# An antibody Fv against the tail terminator

This site on the tail terminator protein poses a problem of mixed chemistry. Aromatic and aliphatic groups lie beside polar and charged ones, spread over helix, strands and loops, and an antibody must accommodate them all in one pose.

Target sequence: MSYTTDIVEGLAELLDEQGLGTYGPPDEPYPSDGTAIVIGFMPAAPDPVICLTPYPVEDTGGTDAITAVQVRMRAGRDPRKVYALADAVLSLLHGREHFRLRGVPVALMWRQSEAQLGLDSTGRMEMSANYYARTTRPGPNAYE

Starting Fv: VH: EVTLKESGPALVKPTQTLTLTCTFSGFSLSTDGNIVGWIRQPPGKALEWLANIWWNDIKVYNPSLKNRLTISKDTSKNQVVLTMTNMDPVDTATYYCARYRFGKDAVWGQGTMVTVSS VL: DIQMTQSPSSLSASVGDRVTITCLASEDIYRALAWYQQKPGKAPKLLIYAASILESGVPSRFSGSGSGTDYTLTISSLQPEDFATYYCQQLWGFSFTFGGGTKVEIK

Computed backbone of the complex, before any changes:
């Protein structure tokens, strides 16, 4: 299991465990009446979605790293619902200290930035929020 | 409309440093979610990824070439520059730049042929 | 780095045949996969992104499927203009590695 996989899967599981949506196998239908938690791409349905995409921010020669997860959100055509979803994610993740994402130690997670992305092709408001995580990462050249 | 164009020398001598510039329009590399990458293809061979640069200035290199590659950006000029040191005839290839966005399309330049010979 | 294993390396087929090309990733890539068509002397042309989304202007006989580590490009009825080399590229890891390519030759 790779470092990136552990972070993104761990975050999806944390959001599910905390009641912000349902994270399921990629080949199963999404819930018709709840928020879907997905990784990598935004599905056409359901309306409420949290989509997670990791990317690097900083890797040193040691095990200390900053990895980001872009949280892309949609919640239908009433934009107040996506604002509420974004606030719920913020409340869970911003300033969260000393936890694990599938065994990866995370010293601190914070929201680095947020953007309103406008309406999608069916008139649903989308938002993104970039959450940075300071983590411990083993690497081929890491100092222990 | 997003476009990218590679520029640089067509001929390089062994041991010299290659400098390639990707000039693009239709997006800014300072904007969240944009990534520019370099790819090469030796004649008759497969595509080989070389390096990426992210909008937040993070850089990732092909590990087999990392000691020879440097990627940088100049967002005011809409340019990404790749340098490759200690060129060898086996590095003869067409070099491409491309822009990626997460879960979205990829747009490629036309490519520029670089021949490494005496 | 995520390694992409593409198979077959080459195939021969007749016009009208169904052609299937496979890419295996060394770890889950979360459908962050692009398929390209490349004709001799040309830059690669994007066919499919996000594993299954057809790029604008690409004929509907092309389709992509898969999840996890296993991905497939299908040409439902091969046309003469489809002989080319096809590549997959994963866009999930921080290194955007390619499969080794599949040369499709028409008998």
């Amino acid at each position: 299991m790779s470092y990136t996989t552990d972070i993104v899967e761990g975050l999806a599981e944390l959001l599910d465990e905390q009641g912000l949506g349902t994270y399921g196998p990629p080949d199963e239908p999404y819930p018709s009446d709840g928020t879907a938690i997905v990784i990598g791409f935004m599905p056409a349905a359901p309306d409420p979605v949290i989509c997670l995409t990791p990317y690097p921010v900083e890797d040193t020669g040691g095990t200390d790293a900053i990895t980001a997860v872009q949280v892309r959100m949609r919640a239908g055509r009433d934009p107040r619902k996506v604002y509420a979803l974004a606030d719920a994610v913020l409340s869970l993740l911003h300033g969260r200290e000393h936890f694990r994402l599938r065994g990866v130690p995370v010293a601190l997670m914070w929201r680095q930035s947020e953007a309103q992305l406008g309406l999608d092709s069916t008139g649903r408001m989308e938002m993104s929020a970039n959450y940075y995580a300071r983590t411990t990462r083993p690497g081929p050249n890491a100092y222990e | 409309e997003v476009t990218l164009k590679e520029s640089g020398p067509a001929l390089v001598k062994p041991t010299q440093t290659l400098t390639l510039t990707c000039t693009f329009s239709g997006f800014s590399l300072s904007t969240d979610g944009n990534i520019v990458g370099w790819i090469r293809q030796p004649p008759g061979k497969a595509l080989e990824w070389l390096a990426n640069i992210w909008w937040n200035d993070i850089k990732v290199y092909n590990p087999s070439l990392k000691n020879r590659l440097t990627i940088s950006k100049d967002t005011s000029k809409n340019q990404v520059v790749l340098t490759m040191t200690n060129m060898d005839p086996v590095d003869t290839a067409t070099y491409y730049c491309a822009r990626y966005r997460f879960g979205k399309d990829a747009v490629w330049g036309q490519g520029t042929m670089v021949t490494v010979s005496s | 780095d995520i390694q992409m294993t593409q198979s077959p390396s080459s195939l021969s087929a007749s016009v009208g045949d169904r052609v299937t090309i496979t890419c295996l990733a060394s770890e889950d890539i979360y459908r962050a996969l692009a398929w390209y068509q490349q004709k001799p002397g040309k830059a690669p042309k994007l066919l499919i992104y996000a594993a299954s989304i057809l790029e604008s202007g690409v004929p509907s006989r092309f389709s992509g499927s898969g999840s996890g580590t296993d991905y497939t490009l299908t040409i439902s009825s091969l046309q003469p203009e489809d002989f080319a080399t096809y590549y997959c590229q994963q866009l999930w890891g921080f290194s955007f590695t390619f499969g080794g390519g599949t040369k499709v030759e028409i008998k």

All structures and binding outcomes here come from prediction, and none has been measured. Antibody residues carry H: (heavy) or L: (light) and are numbered sequentially along each chain, while target residues have no prefix. Each round makes one change to the baseline, the best design so far.

## The tip of CDR-H3

Round 1 makes H:G103H, where the glycine only grazes the target's loop residue Gly40. The predicted effect is to leave binding as it is, and the change is not kept. The histidine rests against Phe41, which also gains contact with L:Ala32 and loses it with L:Arg31. These shifts may simply offset one another.

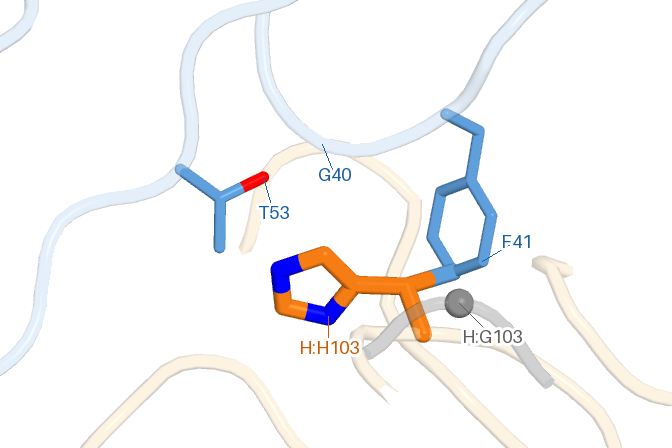
H:G103H near target Gly40, Phe41 and Thr53, with the old side chain gray, the new one orange and the target's residues blue. In every panel, a dashed line is a polar contact in that particular model; the discussion ignores those that don't recur across predictions.

## The light-chain loops

Round 2 tries L:W92H in CDR-L3, where the tryptophan spans Val8 on the target's helix, Ile39 and Pro54. In this variant the antibody's predicted hold on the target is weaker, so tryptophan stays. No reliable pose emerges, but a smaller, more polar ring would plausibly cover these nonpolar residues less well.

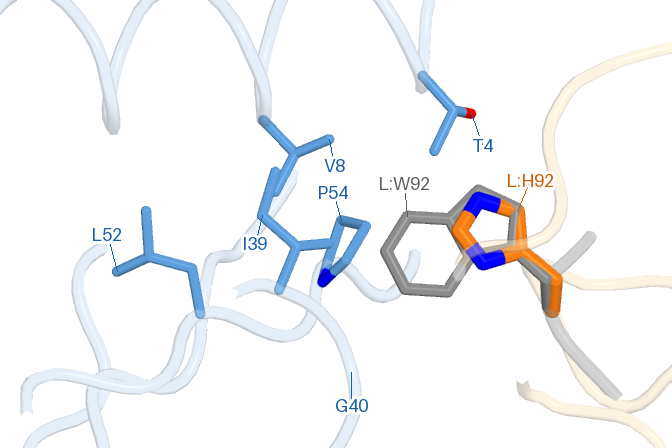
L:W92H, overlaid on the earlier design's pose, with target Val8, Ile39 and Pro54.

Round 3 makes L:F94L in the same loop, replacing a ring that lies against Tyr55 and Pro56. Benchmarked against the baseline, the variant ranks lower for predicted binding and is set aside. Its placement is too uncertain to assign contacts, though branched leucine may be a poor substitute for a flat aromatic face.

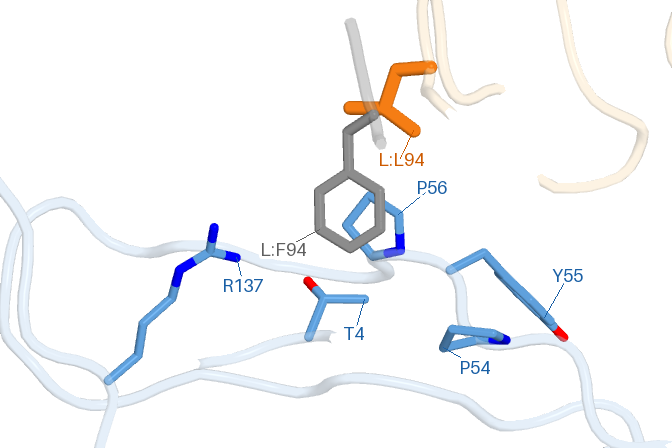
L:F94L with target Pro54, Tyr55 and Pro56.

Round 4 introduces L:A32L in CDR-L1, where alanine has no consistent contact with the target. The antibody with this change is predicted to outbind the baseline by a wide margin, and becomes the new baseline. Leucine reaches Gly40, while Phe41 exchanges its contact with L:Arg31 for one with L:Ile53. Glycine leaves its backbone accessible, and the longer nonpolar side chain probably fills a gap over it.

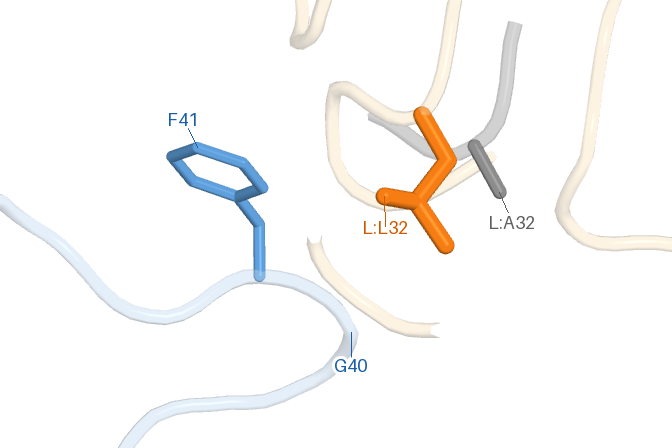
L:A32L with target Gly40 and Phe41.

Round 5 tests L:A50V in CDR-L2, at an alanine that touches Phe41. Set against the baseline, the variant is indistinguishable in computed binding, and alanine remains. Valine meets the same ring and nothing more, so its extra carbons seem to fit without adding anything useful.

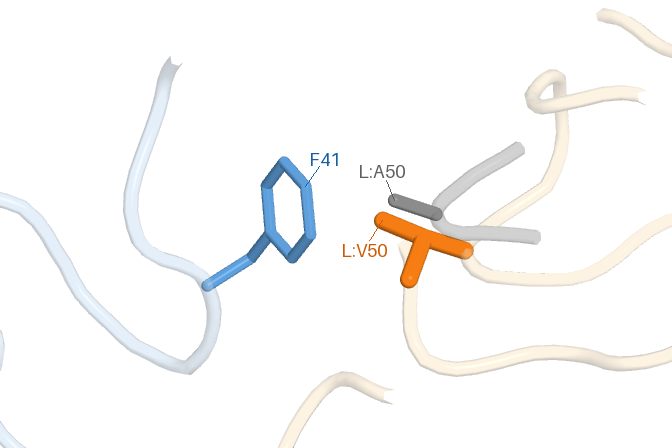
L:A50V with target Phe41.

Round 6 makes L:L32H, exchanging the leucine that covers Gly40. Upon this change the complex is predicted to form far less readily, and leucine is retained. There is no dependable pose to inspect. Since histidine and leucine are both larger than alanine, the position apparently needs nonpolar character or a particular shape as well as reach.

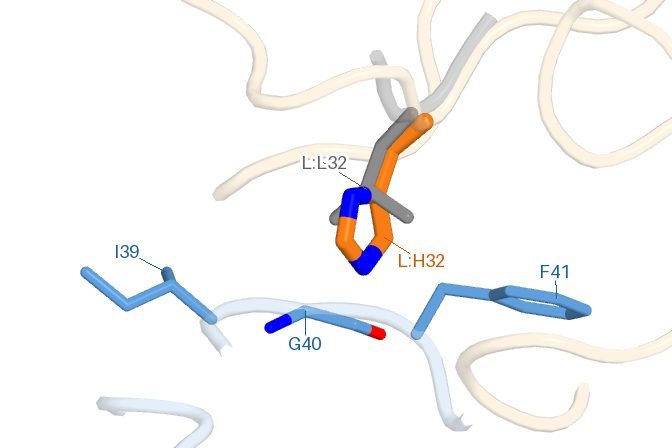
L:L32H, overlaid on the earlier design's pose, with target Ile39, Gly40 and Phe41.

Round 7 applies L:W92Y to the tryptophan lying across Val8, Ile39 and Pro54. The change leaves modelled binding about where it was and is not adopted. Tyrosine keeps Pro54, loses the other two contacts and forms a hydrogen bond to Thr5. That bond may compensate for the reduced nonpolar coverage.

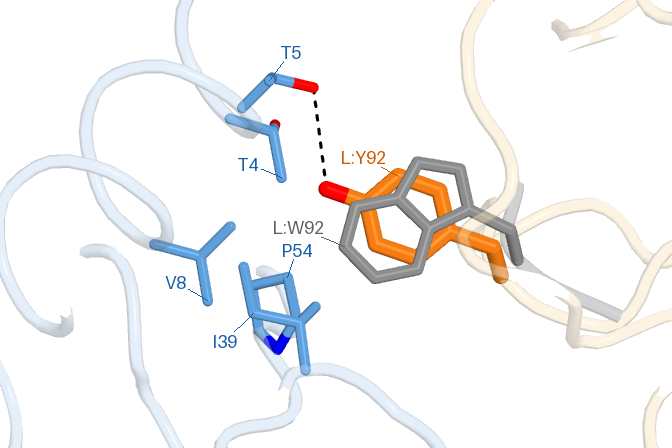
L:W92Y with target Thr5, Val8, Ile39 and Pro54.

## Around the target's Pro54 and Pro56

Round 8 makes H:I58L in CDR-H2, where isoleucine sits against Pro56. The variant's computed hold on the target is weaker, and the baseline stands. Leucine touches Tyr55 as well as Pro56, so the contacts alone do not explain the decline. Moving the branch point may place bulk awkwardly.

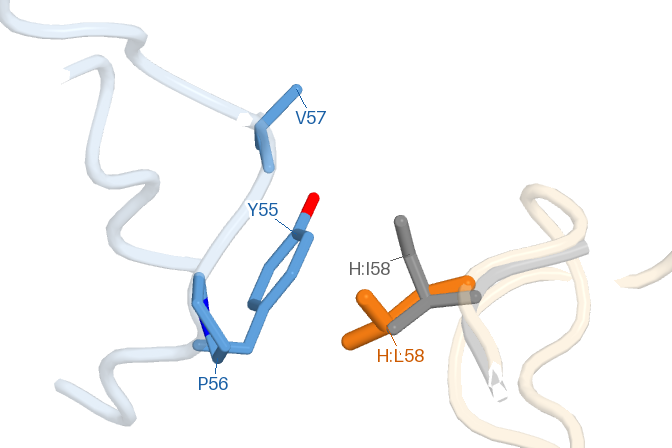
H:I58L with target Tyr55, Pro56 and Val57.

Round 9 tries L:W92K, again replacing the ring that covers Val8, Ile39 and Pro54. Compared with the baseline, the variant ranks far lower for predicted binding and is dropped. No trustworthy pose results, but placing a charge on this nonpolar patch is likely to be costly. Together with histidine and tyrosine, lysine suggests a preference here for a large, mostly nonpolar ring.

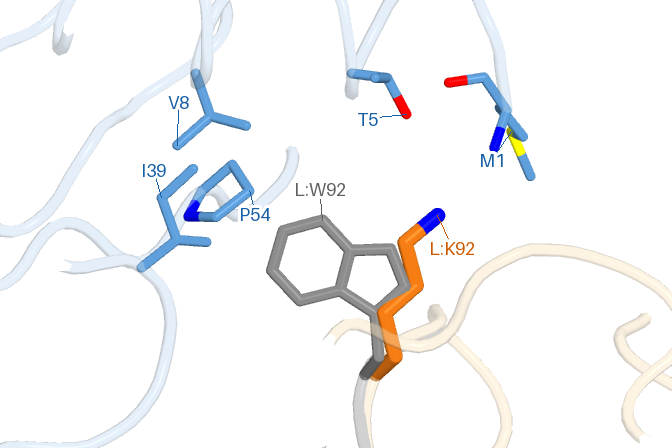
L:W92K, overlaid on the earlier design's pose, with target Thr5, Val8, Ile39 and Pro54.

Round 10 repeats L:F94L on the baseline carrying L:Leu32, in which the phenylalanine contacts Pro54, Tyr55 and Pro56. This antibody is predicted to underperform the baseline by a large margin, so phenylalanine stays. Leucine retains only Pro56, and a contact gained between H:Trp54 and Tyr55 evidently does not make up the difference. Aromatic faces stack well against proline and tyrosine, which may explain why leucine falls short in both backgrounds.

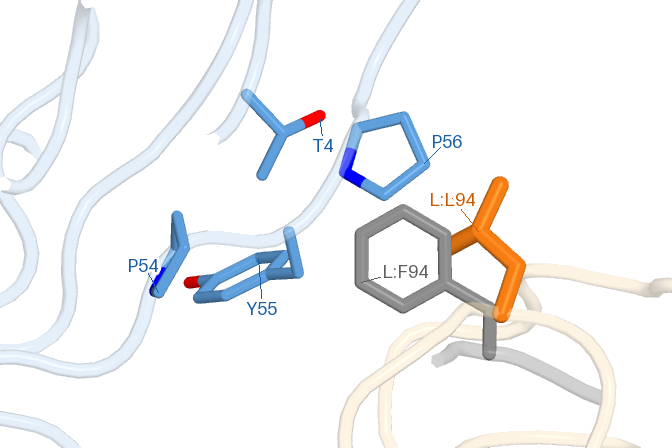
L:F94L with target Thr4, Pro54, Tyr55 and Pro56.

## The target's helix

Round 11 makes L:Y30F in CDR-L1, where tyrosine lies against Glu9 and Ile39 and hydrogen-bonds to Glu9. Measured only in the sense of a computed comparison, binding is indistinguishable from the baseline's, and tyrosine is kept. Phenylalanine loses the hydrogen bond but still touches both residues, along with Thr5. The ring seems to matter more than the hydroxyl, perhaps because water can satisfy the glutamate equally well.

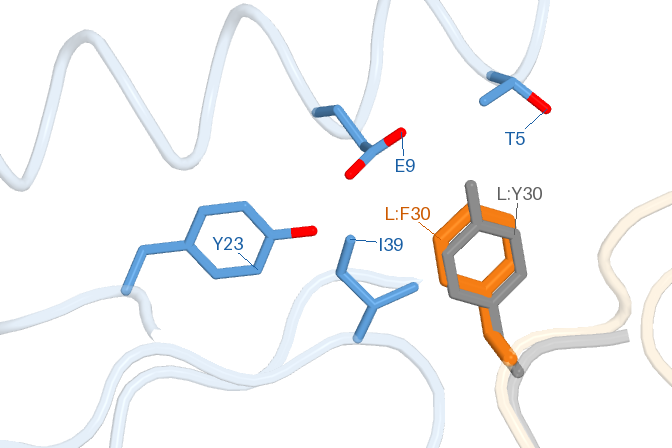
L:Y30F with target Thr5, Glu9 and Ile39.

## The heavy chain over the strands and adjoining loop

Round 12 introduces H:F102M in CDR-H3. The phenylalanine contacts Thr53, Tyr55 and Gln70, and its backbone hydrogen-bonds to Arg72. With this change the complex is predicted to form more readily, and the variant becomes the baseline. Methionine preserves all those interactions. In CDR-H2, H:Trp54 now meets Pro56, H:Asn56 hydrogen-bonds to that proline's backbone, and H:Ile58 reaches the target's Glu58. A flexible side chain in place of a rigid ring may let the neighbouring loop settle closer.

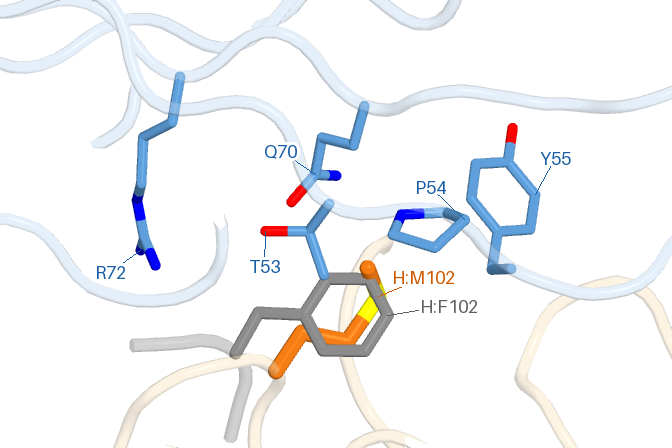
H:F102M with target Thr53, Tyr55, Gln70 and Arg72.

Round 13 tests H:K104W, also in CDR-H3. The lysine forms a salt bridge with Glu126 but lies against the similarly charged Arg72. The change leaves predicted binding essentially as it is and is not carried forward. Tryptophan contacts Phe41 instead, while H:Trp54 gains Tyr55 and H:Ile58 loses Glu58. Removing an attraction and a repulsion together probably amounts to an even trade.

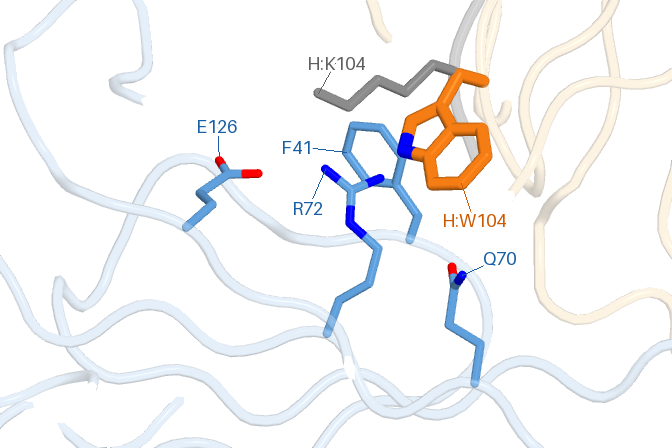
H:K104W with target Phe41, Arg72 and Glu126.

Round 14 makes H:I58G, removing a side chain that now touches Pro56, Val57 and Glu58. In this variant the antibody's predicted hold is stronger, and the change is kept. Glycine only brushes Pro56, but H:Val60 comes to rest on that proline and H:Trp54 gains Tyr55. Given the decline with leucine, a reasonable inference is that bulk here obstructs neighbouring residues, although glycine's backbone freedom could also contribute.

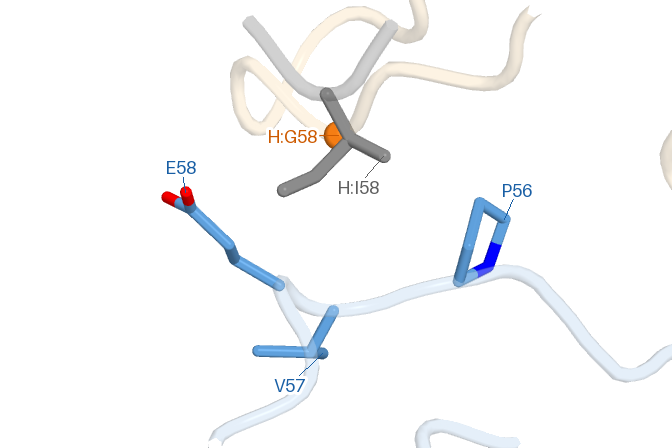
H:I58G with target Pro56, Val57 and Glu58.

## The whole interface

The best design of the series is L:A32L + H:F102M + H:I58G. Its predicted binding is far better than that of the starting Fv, and its interface is modelled with confidence.

Final Fv: VH: EVTLKESGPALVKPTQTLTLTCTFSGFSLSTDGNIVGWIRQPPGKALEWLANIWWNDGKVYNPSLKNRLTISKDTSKNQVVLTMTNMDPVDTATYYCARYRMGKDAVWGQGTMVTVSS VL: DIQMTQSPSSLSASVGDRVTITCLASEDIYRLLAWYQQKPGKAPKLLIYAASILESGVPSRFSGSGSGTDYTLTISSLQPEDFATYYCQQLWGFSFTFGGGTKVEIK

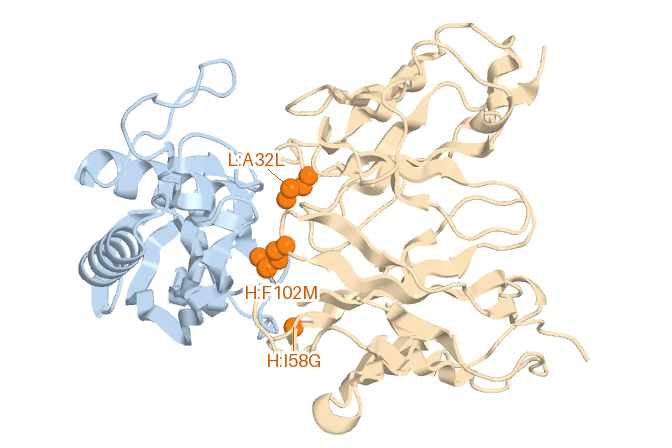
The whole final complex, with the target pale blue, the antibody pale orange and the side chains that differ from the start shown as orange spheres.

On the light chain, the predictions favor broad nonpolar coverage: leucine at L:32 over Gly40, phenylalanine at L:94 along Pro54, Tyr55 and Pro56, and a large aromatic at L:92. Tryptophan there covers Val8, Ile39 and Pro54, and tyrosine serves about as well. At L:30, either tyrosine or phenylalanine suits Glu9 and Ile39.

On the heavy chain, they favor flexible methionine at H:102 against Thr53, Tyr55 and Gln70, and glycine at H:58, with H:Trp54, H:Trp55, H:Asn56 and H:Val60 gathered around Tyr55 and Pro56. H:Asp32 supplies modelled hydrogen bonds to Gln70, Ser128 and Asn130, though no round tests their worth.

Larger side chains touching Phe41 from L:50, H:103 or H:104 bring no predicted gain. The predictions advise against histidine at L:32, histidine or lysine at L:92, and leucine at L:94 or H:58.